A single tyrosine lies among the leucines, isoleucines and valines of this site on a bacterial cysteine hydrolase. The binder was a 68-residue miniprotein. All structures and binding changes described here came from prediction, and none was measured at the bench.

Target sequence: MEIEKNSALLVIDIQQEDFLLKGLKVDTLYLIGGLTDVCIHYTAVDAHQHDYHLRVVTDAVAGSSEEAHRYALKAIQYLQRDALITVKDVEDE

Starting binder: GLSGIFLLDEDSDTIIDADGEEYDIDAVFSEAFEKMLEENGDEEEVEKVYKNMKKFAKVMKKLAKEQQ

Predicted starting complex, target first:
């Protein structure tokens, strides 16, 4: 899978409030960091409501537990069927 | 809103936040690692995720540079 042309990388782990993407023609957001079931999930829902295409890098996110992690990923996939990817999916040269 | 939004600078290992301030990507990722470790508690699992975060960012930066 190729990196989408109009994408941005979101590193989720800290309380950053602003969305730099307003003046940029970005339509796809790649999410990494943590926690999958807290900040990642919250950000994914908010981005989905703003009509962004989601790409959660499942092996580059960490949850509070294995069960919480898997449950959050399933919820995100329910929002957008194609949202879940791995590092390999992009690296596959 | 979103916790953090960063643009990759193709000529350096920095990223830029919404206010235009530049951060060292390794510093941002180290902060993410510490937060994940604090909340997850499994250092081996968090270290694996941390390595994948860095790998993914490098792939994105390389591809973005090739597509300019």
């Amino acid at each position: 899978m190729e990196i989408e042309k109009n994408s941005a990388l979101l590193v989720i782990d800290i309380q950053q409030e602003d969305f730099l993407l307003k003046g940029l023609k970005v339509d796809t957001l790649y999410l990494i960091g943590g926690l999958t079931d807290v900040c990642i999930h919250y950000t994914a829902v908010d981005a989905h409501q703003h009509d962004y295409h989601l790409r959660v890098v499942t092996d580059a996110v960490a949850g509070s537990s294995e069960e919480a992690h898997r449950y959050a990923l399933k919820a995100i996939q329910y929002l957008q069927r194609d949202a879940l990817i791995t590092v390999k999916d992009v690296e596959d040269e | 809103g979103l916790s953090g939004i960063f643009l990759l600078d193709e000529d350096s290992d920095t990223i830029i936040d919404a206010d235009g301030e530049e951060y060292d990507i390794d510093a941002v990722f180290s902060e993410a690692f510490e937060k994940m470790l604090e909340e997850n508690g499994d250092e081996e699992e968090v270290e694996k995720v941390y390595k994948n975060m860095k790998k993914f960012a490098k792939v994105m930066k390389k591809l973005a540079k090739e597509q300019q």

Each step added substitutions to the parent sequence, the best design up to then, which was replaced only when a variant outranked it.

The first step was Ile5Tyr/Ala32Phe/Asn40Gln. Ile5, in the binder's first strand, lay against target Leu21; in its first helix, Ala32 grazed target Val11 and Asp13, and Asn40 hydrogen-bonded to the target's Gly63 backbone. Predicted affinity was unchanged. Phe32 reached target Ile14, Gly33 and Gly34, perhaps offsetting the looser contacts of Tyr5 and Gln40.

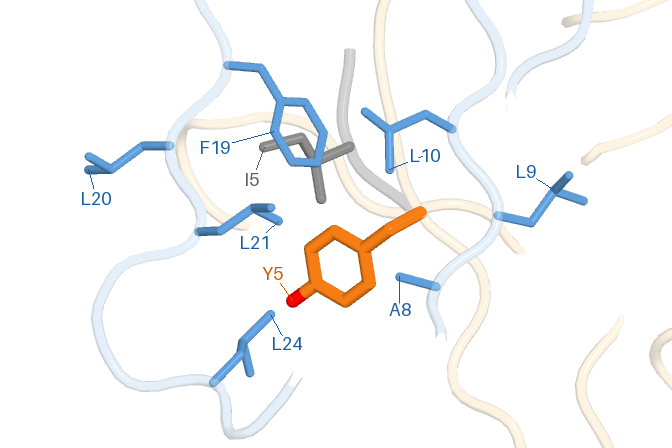
Ile5Tyr near target Phe19 and Leu21, with the old side chain gray, the new one orange and target residues blue. Each close-up shows one of several predicted models, with close polar atoms joined by dashes; the text follows the consensus of the predictions, so the two can differ.

Next came Ser3Val/Asn52Val/Ala57Leu. Loop residue Ser3 touched target Ile12. In the second helix, Asn52 hydrogen-bonded to the target's Asp59 backbone, and Ala57 brushed target Leu9. The calculation was indifferent. Val52 still met target Asp59 and Ala60 without the hydrogen bond, suggesting that bond was dispensable.

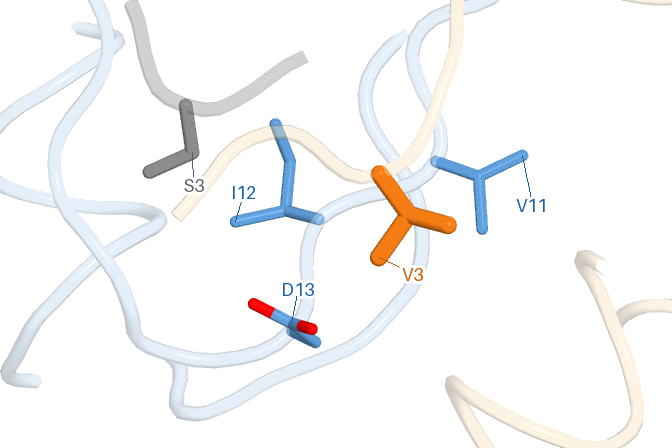
Ser3Val beside target Val11, Ile12 and Asp13, with the old binder superimposed on the new pose.

In Phe29Leu/Lys35Asp/Asn40Leu, all in the first helix, Phe29 had covered target Val11 and Ile32, Lys35 had skimmed target Asp13 and Gln15, and Asn40 had bonded to target Gly63. Predicted affinity was higher, and this became the parent sequence. The binder shifted, with Leu29 keeping Val11 and Leu40 settling against target Leu35 and Ser64. That nonpolar contact may have helped; Asp35 met target Ile14 but sat awkwardly near the like charge of Asp13.

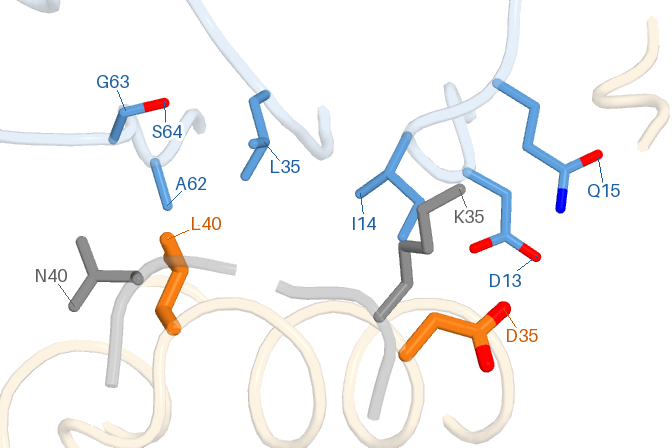
Asn40Leu and Lys35Asp with target Asp13, Ile14, Leu35 and Ser64.

Ile5Leu/Phe6Met/Leu29Met followed. Ile5 now contacted target Leu10, Phe19 and Leu21, Phe6 paired with the target's Leu9 backbone, and both Phe6 and Leu29 touched target Val11. The calculation showed no preference. Leu5 kept only Leu10, but the strand pairing survived and a shifted pose gave binder Gly1 new hydrogen bonds, possibly compensating.

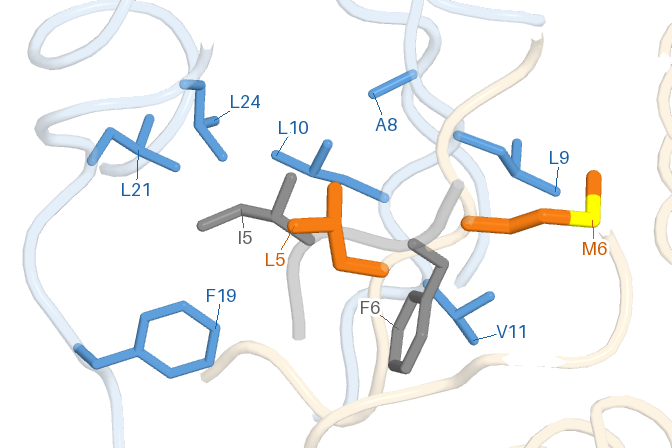
Ile5Leu and Phe6Met near target Leu9, Leu10 and Val11.

Ser3Gly/Ile5Val/Phe6Tyr altered the same two strand residues, plus Ser3, then hydrogen-bonded to target Glu17. Predicted affinity held steady. Val5 and Tyr6 reproduced their predecessors' contacts, and the serine's bond apparently mattered little.

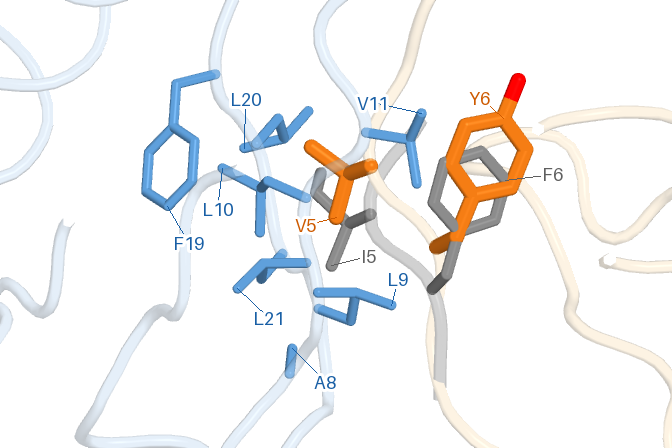
Ile5Val and Phe6Tyr against target Leu9, Leu10, Val11 and Phe19.

Ile5Thr/Glu31Met/Val59Leu replaced Ile5 on its hydrophobic patch, Glu31 near the like-charged target Asp13, and second-helix Val59 on target Val90. This was predicted neither to stabilize nor to destabilize the complex. Leu59 kept Val90, and relief of charge repulsion may have balanced Thr5's reduced packing and the loss of Phe6's backbone pairing.

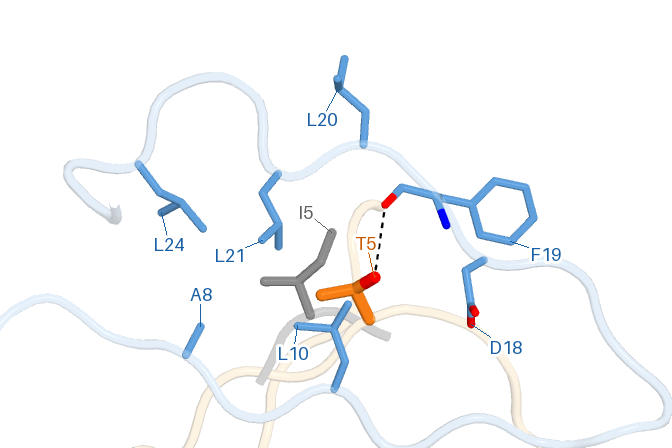
Ile5Thr beside target Leu10, Phe19 and Leu21.

Before Leu2Phe/Val59Asn/Lys62Leu, Leu2 had no consistent partner, Val59 rested on target Val90, and Lys62 just reached target Asp92. Predicted affinity again stayed level. Asn59 loosened its hold, but binder Leu63 picked up Val90, perhaps covering for it, and Phe2's backbone bonded to target Asp13.

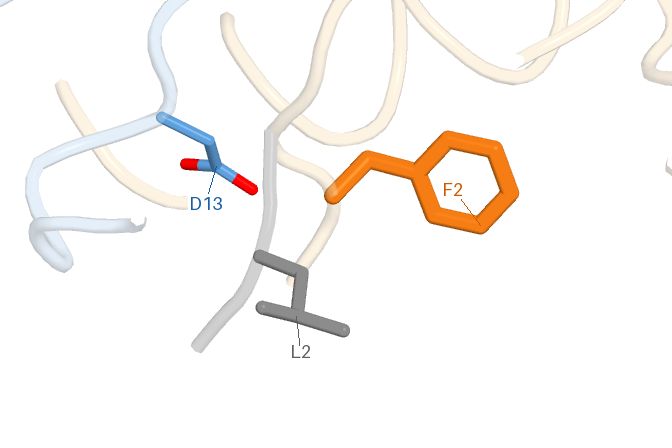
Leu2Phe near target Asp13, with the old binder overlaid on the new pose.

Gly4Ala/Ile5Arg/Leu40Phe changed Gly4, which skirted the target strand around Leu10, the neighboring Ile5 on its patch, and Leu40 on target Leu35 and Ser64. The calculation disfavored it. Phe40 retained both partners, whereas Arg5 left the patch. A charged side chain plausibly suits that greasy surface poorly, though the other substitutions may have contributed.

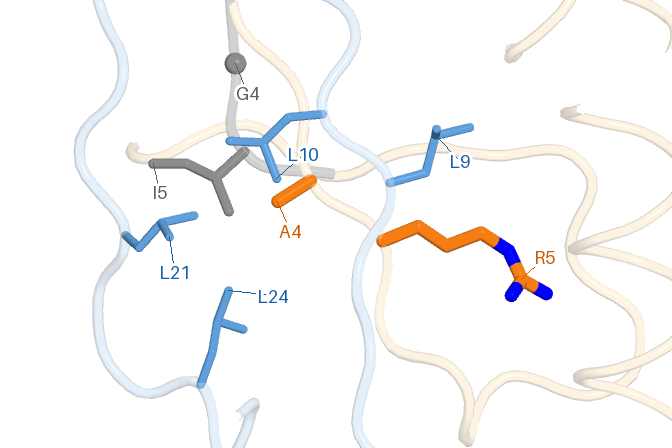
Ile5Arg and Gly4Ala near target Leu9, Leu10 and Leu21, with the old binder superimposed on the new pose.

Leu7Arg/Leu40Met/Leu63Met exchanged three leucines that lay on target Leu24, Leu35 and Ile3, respectively. Predicted affinity was much the same. The pose moved, yet each replacement kept that partner, probably because long side chains can pack similarly. Arg7 also bonded to Leu24's backbone.

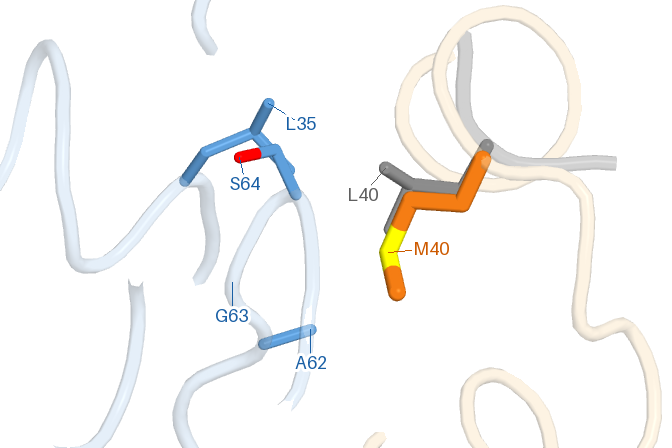
Leu40Met with target Leu35, Ala62 and Gly63.

With Ser3His/Ile5Val/Val28Ile, the residues replaced had touched target Glu17, the Leu10 patch and Val11, in that order. The calculation favored neither sequence. Ile28 stayed on Val11, His3 paired with its backbone, and binder Leu2 took up target Phe19 as Val5 released it. The binder's N-terminus seemed able to trade one arrangement for another.

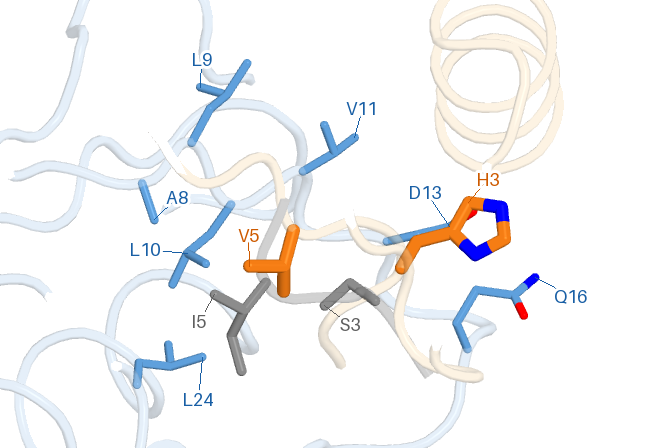
Ser3His and Ile5Val along target Leu10, Val11 and Asp13.

Ile5Pro/Phe6Tyr/Val59Leu revisited the strand residues lying along target Leu9 to Val11, and the valine on target Val90. No change in affinity was predicted. Pro5 held only target Phe19 and Tyr6 lost the backbone pairing, while Leu59 extended to target Glu91. That particular pairing therefore looked expendable.

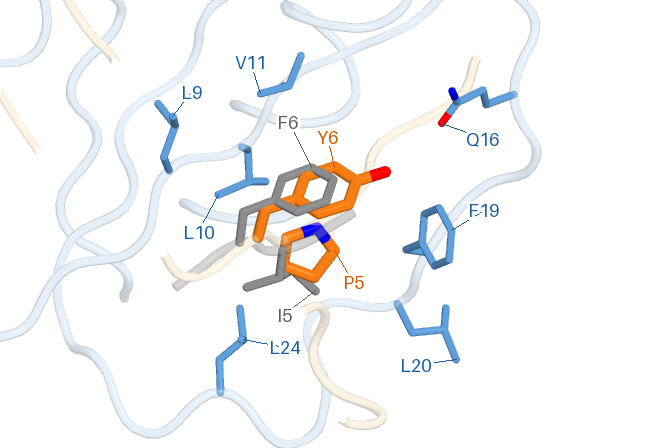
Phe6Tyr and Ile5Pro near target Leu9, Val11 and Phe19.

In Ala32Gly/Met53Leu/Lys55Arg, Ala32 had lightly touched target Val11 and Asp13, second-helix Met53 had nestled against target Ile32, Gly33 and Ala60, and Lys55 had lain on target Val87. Predicted affinity was far lower. Leu53 kept those partners and Arg55 formed a salt bridge with target Glu91, but Gly32 lost contact and the pose shifted, parting Leu29 from Val11. Glycine may have weakened the helix, or branched leucine may have fitted worse than methionine.

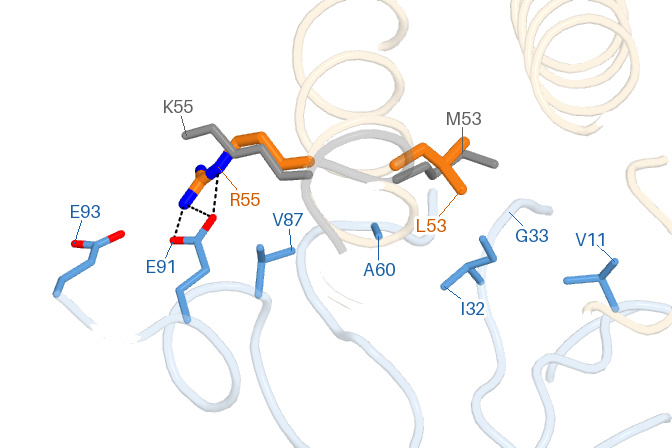
Met53Leu and Lys55Arg with target Ile32, Gly33, Ala60, Val87 and Glu91.

Ile5Val/Leu29Phe/Asn52Phe involved Ile5's patch, Leu29's contact with target Val11, and Asn52's seat among target Asp59, Ala60 and Val87. It was predicted to destabilize the complex. Val5 held only target Leu21, Phe29 swapped Val11 for target Ile32, and Phe52 packed without the hydrogen bond. Since valine had been tolerated at both 5 and 52, aromatic bulk was the likelier problem.

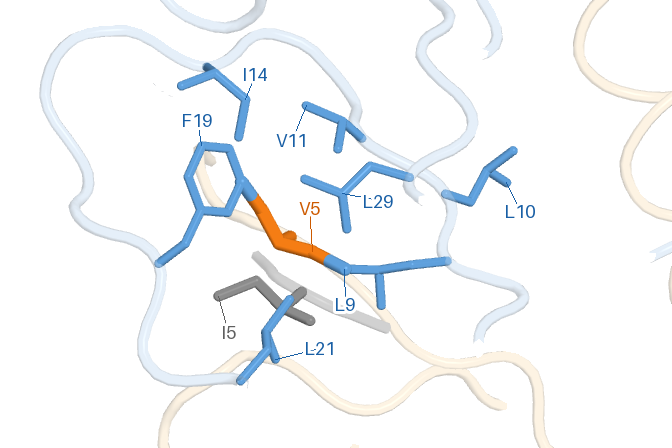
Ile5Val near target Leu10, Phe19 and Leu21.

Then came Gly1Ser/Phe6Tyr/Val59Leu, where Gly1 had brushed target Gln15, Phe6 had lain on target Val11 and Val59 on target Val90. Predicted affinity did not move. Ser1 hydrogen-bonded to Gln15, Tyr6 turned to target Leu9 and Leu59 added target Glu91, apparently all minor adjustments.

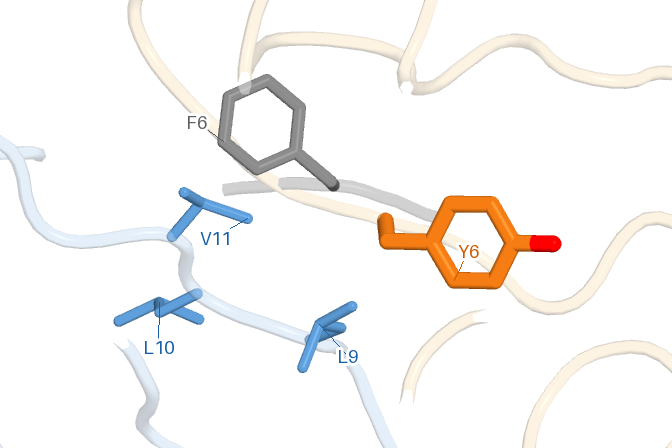
Phe6Tyr beside target Leu9, Leu10 and Val11.

Ile15Leu/Ala32Val/Leu63Gln changed Ile15, in the second strand and without a stable target contact, Ala32 at the fringe of target Val11 and Asp13, and Leu63 on target Ile3. The calculation favored it, making it the parent sequence. Leu15 reached Val11, Val32 leaned on Asp13, and Gln63 kept Ile3 while bonding to its backbone. The strand also changed register, pairing binder Phe6 with Val11 and Gly4 with Asp13. Any of these could underlie the gain.

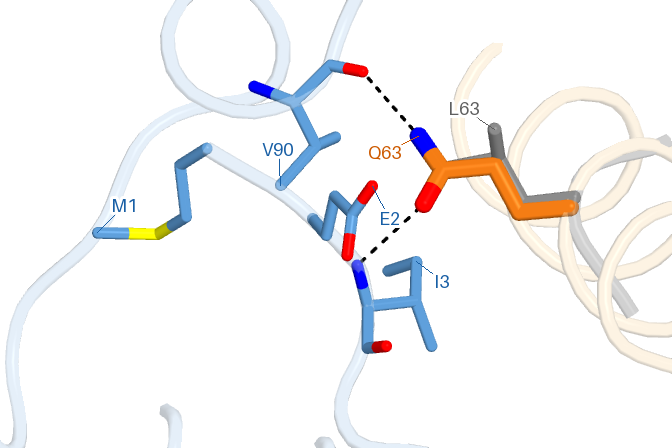
Leu63Gln near target Ile3 and Val90.

In Glu39Met/Met53Leu/Met60Leu, Glu39 had touched target Ile14, Met53 the target's Ile32, Gly33 and Ala60, and Met60 the target's Ile3, Ala8, Leu9 and Tyr30. Predicted affinity was lower. Met39 added target Leu35, but Leu53 lost Gly33, Leu60 lost Ala8 and Tyr30, and the strand slipped back. Methionine's slender reach may suit these recesses better.

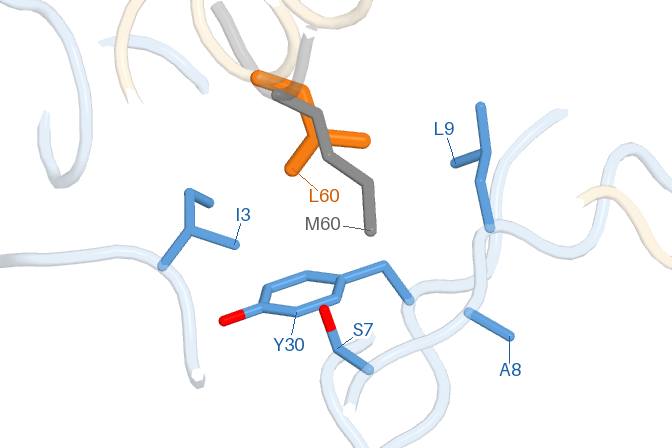
Met60Leu with target Ile3, Ala8, Leu9 and Tyr30.

Ser3Tyr/Glu39Ile/Met60Ile replaced Ser3, by then bonded to target Gln15, along with Glu39 on target Ile14 and Met60 in its recess. The calculation rated it level with the parent sequence. Ile39 kept Ile14, Ile60 kept target Ile3 and Tyr30, and in a shifted pose Tyr3 paired with target Val11. Methionine at 60 thus seemed replaceable.

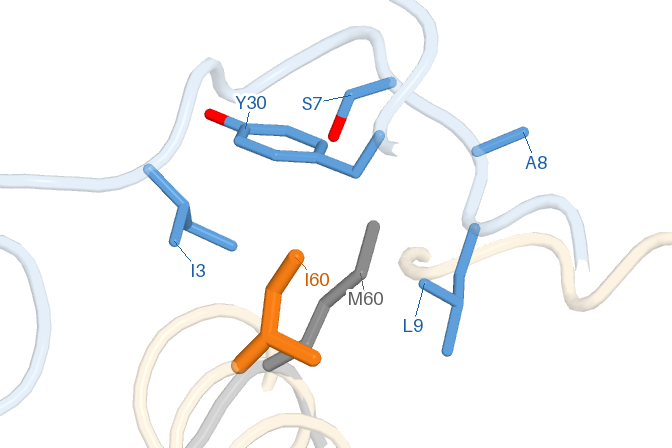
Met60Ile against target Ile3, Leu9 and Tyr30.

Met53His/Val59Phe/Met60Val altered three second-helix residues, which lay on target Ile32, Val90 and Tyr30, respectively. The substitutions were predicted to destabilize the complex. His53 bonded to the backbones of target Gly33 and Ala60, and Phe59 added target Ile3, but Val60 retained only Ile3. Burying a polar ring and underfilling the Tyr30 recess were both plausible costs.

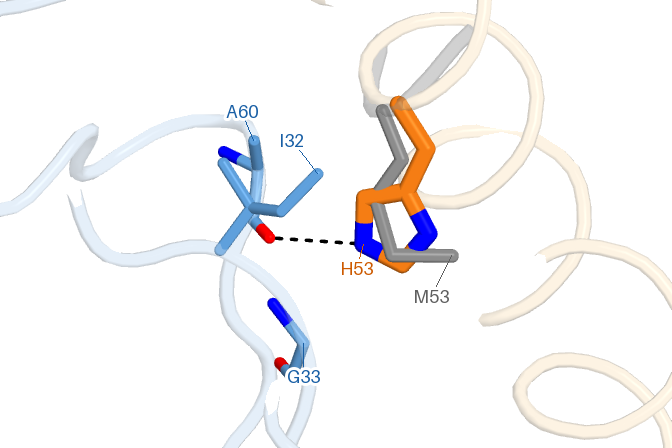
Met53His with target Ile32, Gly33 and Ala60.

Leu2Pro/Lys55Arg/Val59Leu changed Leu2, which grazed target Asp13, Lys55, marginally near target Val87 and Glu91, and Val59 on target Val90. Predicted affinity was higher, and the substitutions were kept. Pro2 had no lasting contact, Arg55 stayed peripheral, and Leu59 spanned Val90 and Glu91. Val59Leu had appeared in three neutral variants, so the contacts do not readily explain this gain.

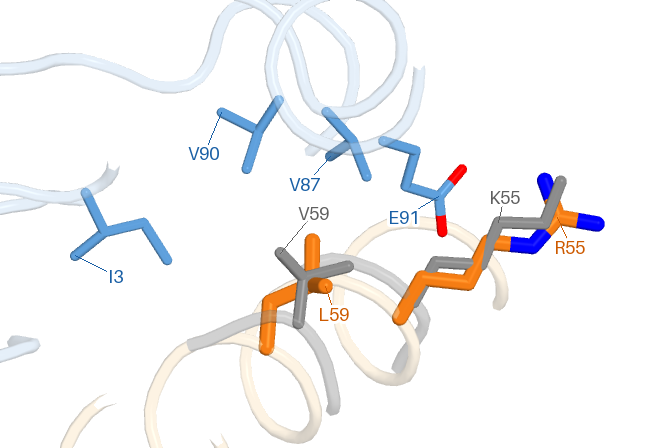
Val59Leu and Lys55Arg near target Val87, Val90 and Glu91.

That variant was the best overall, favored far above the starting binder and with a confidently predicted interface. It combined Phe29Leu/Lys35Asp/Asn40Leu, Ile15Leu/Ala32Val/Leu63Gln and Leu2Pro/Lys55Arg/Val59Leu.

Final binder: GPSGIFLLDEDSDTLIDADGEEYDIDAVLSEVFEDMLEELGDEEEVEKVYKNMKRFAKLMKKQAKEQQ

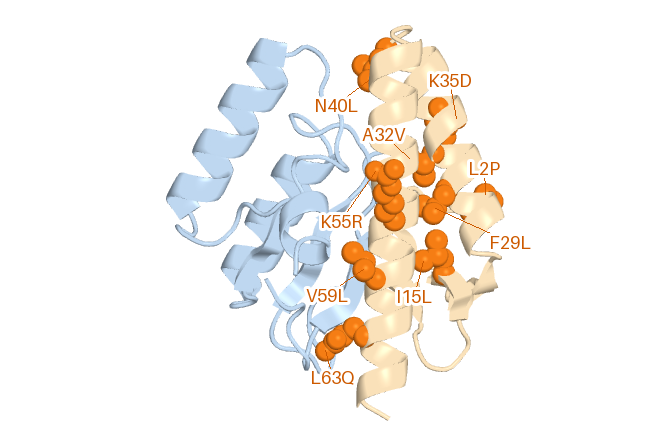
The whole final complex, with the target pale blue, the binder pale orange and side chains differing from the start as orange spheres.

The predictions favor a binder whose second helix lays hydrophobic side chains across the target's Ile3, Leu9, Tyr30, Ile32 and Ala60. Binder Val49 and Phe56 sat on this face from start to finish, though neither was varied. Methionine is preferred at 53, since every variant replacing it fared worse, and position 60 suits methionine or isoleucine, both of which reached Tyr30. Leu59 covers target Val90, and Gln63 offers a hydrogen bond to the target's Ile3 backbone.

Elsewhere, the calculation favors aliphatic residues at binder positions 15 and 29 against target Val11, valine at 32, and leucine or methionine at 40 against target Leu35. The first strand pairs with the target backbone and tolerates varied uncharged side chains at 5 and 6. Arginine at 5, glycine at 32 and phenylalanine at 52 are best avoided, and added hydrogen bonds or salt bridges did not guarantee higher predicted affinity. Because substitutions always came in threes, each of these preferences remains an inference.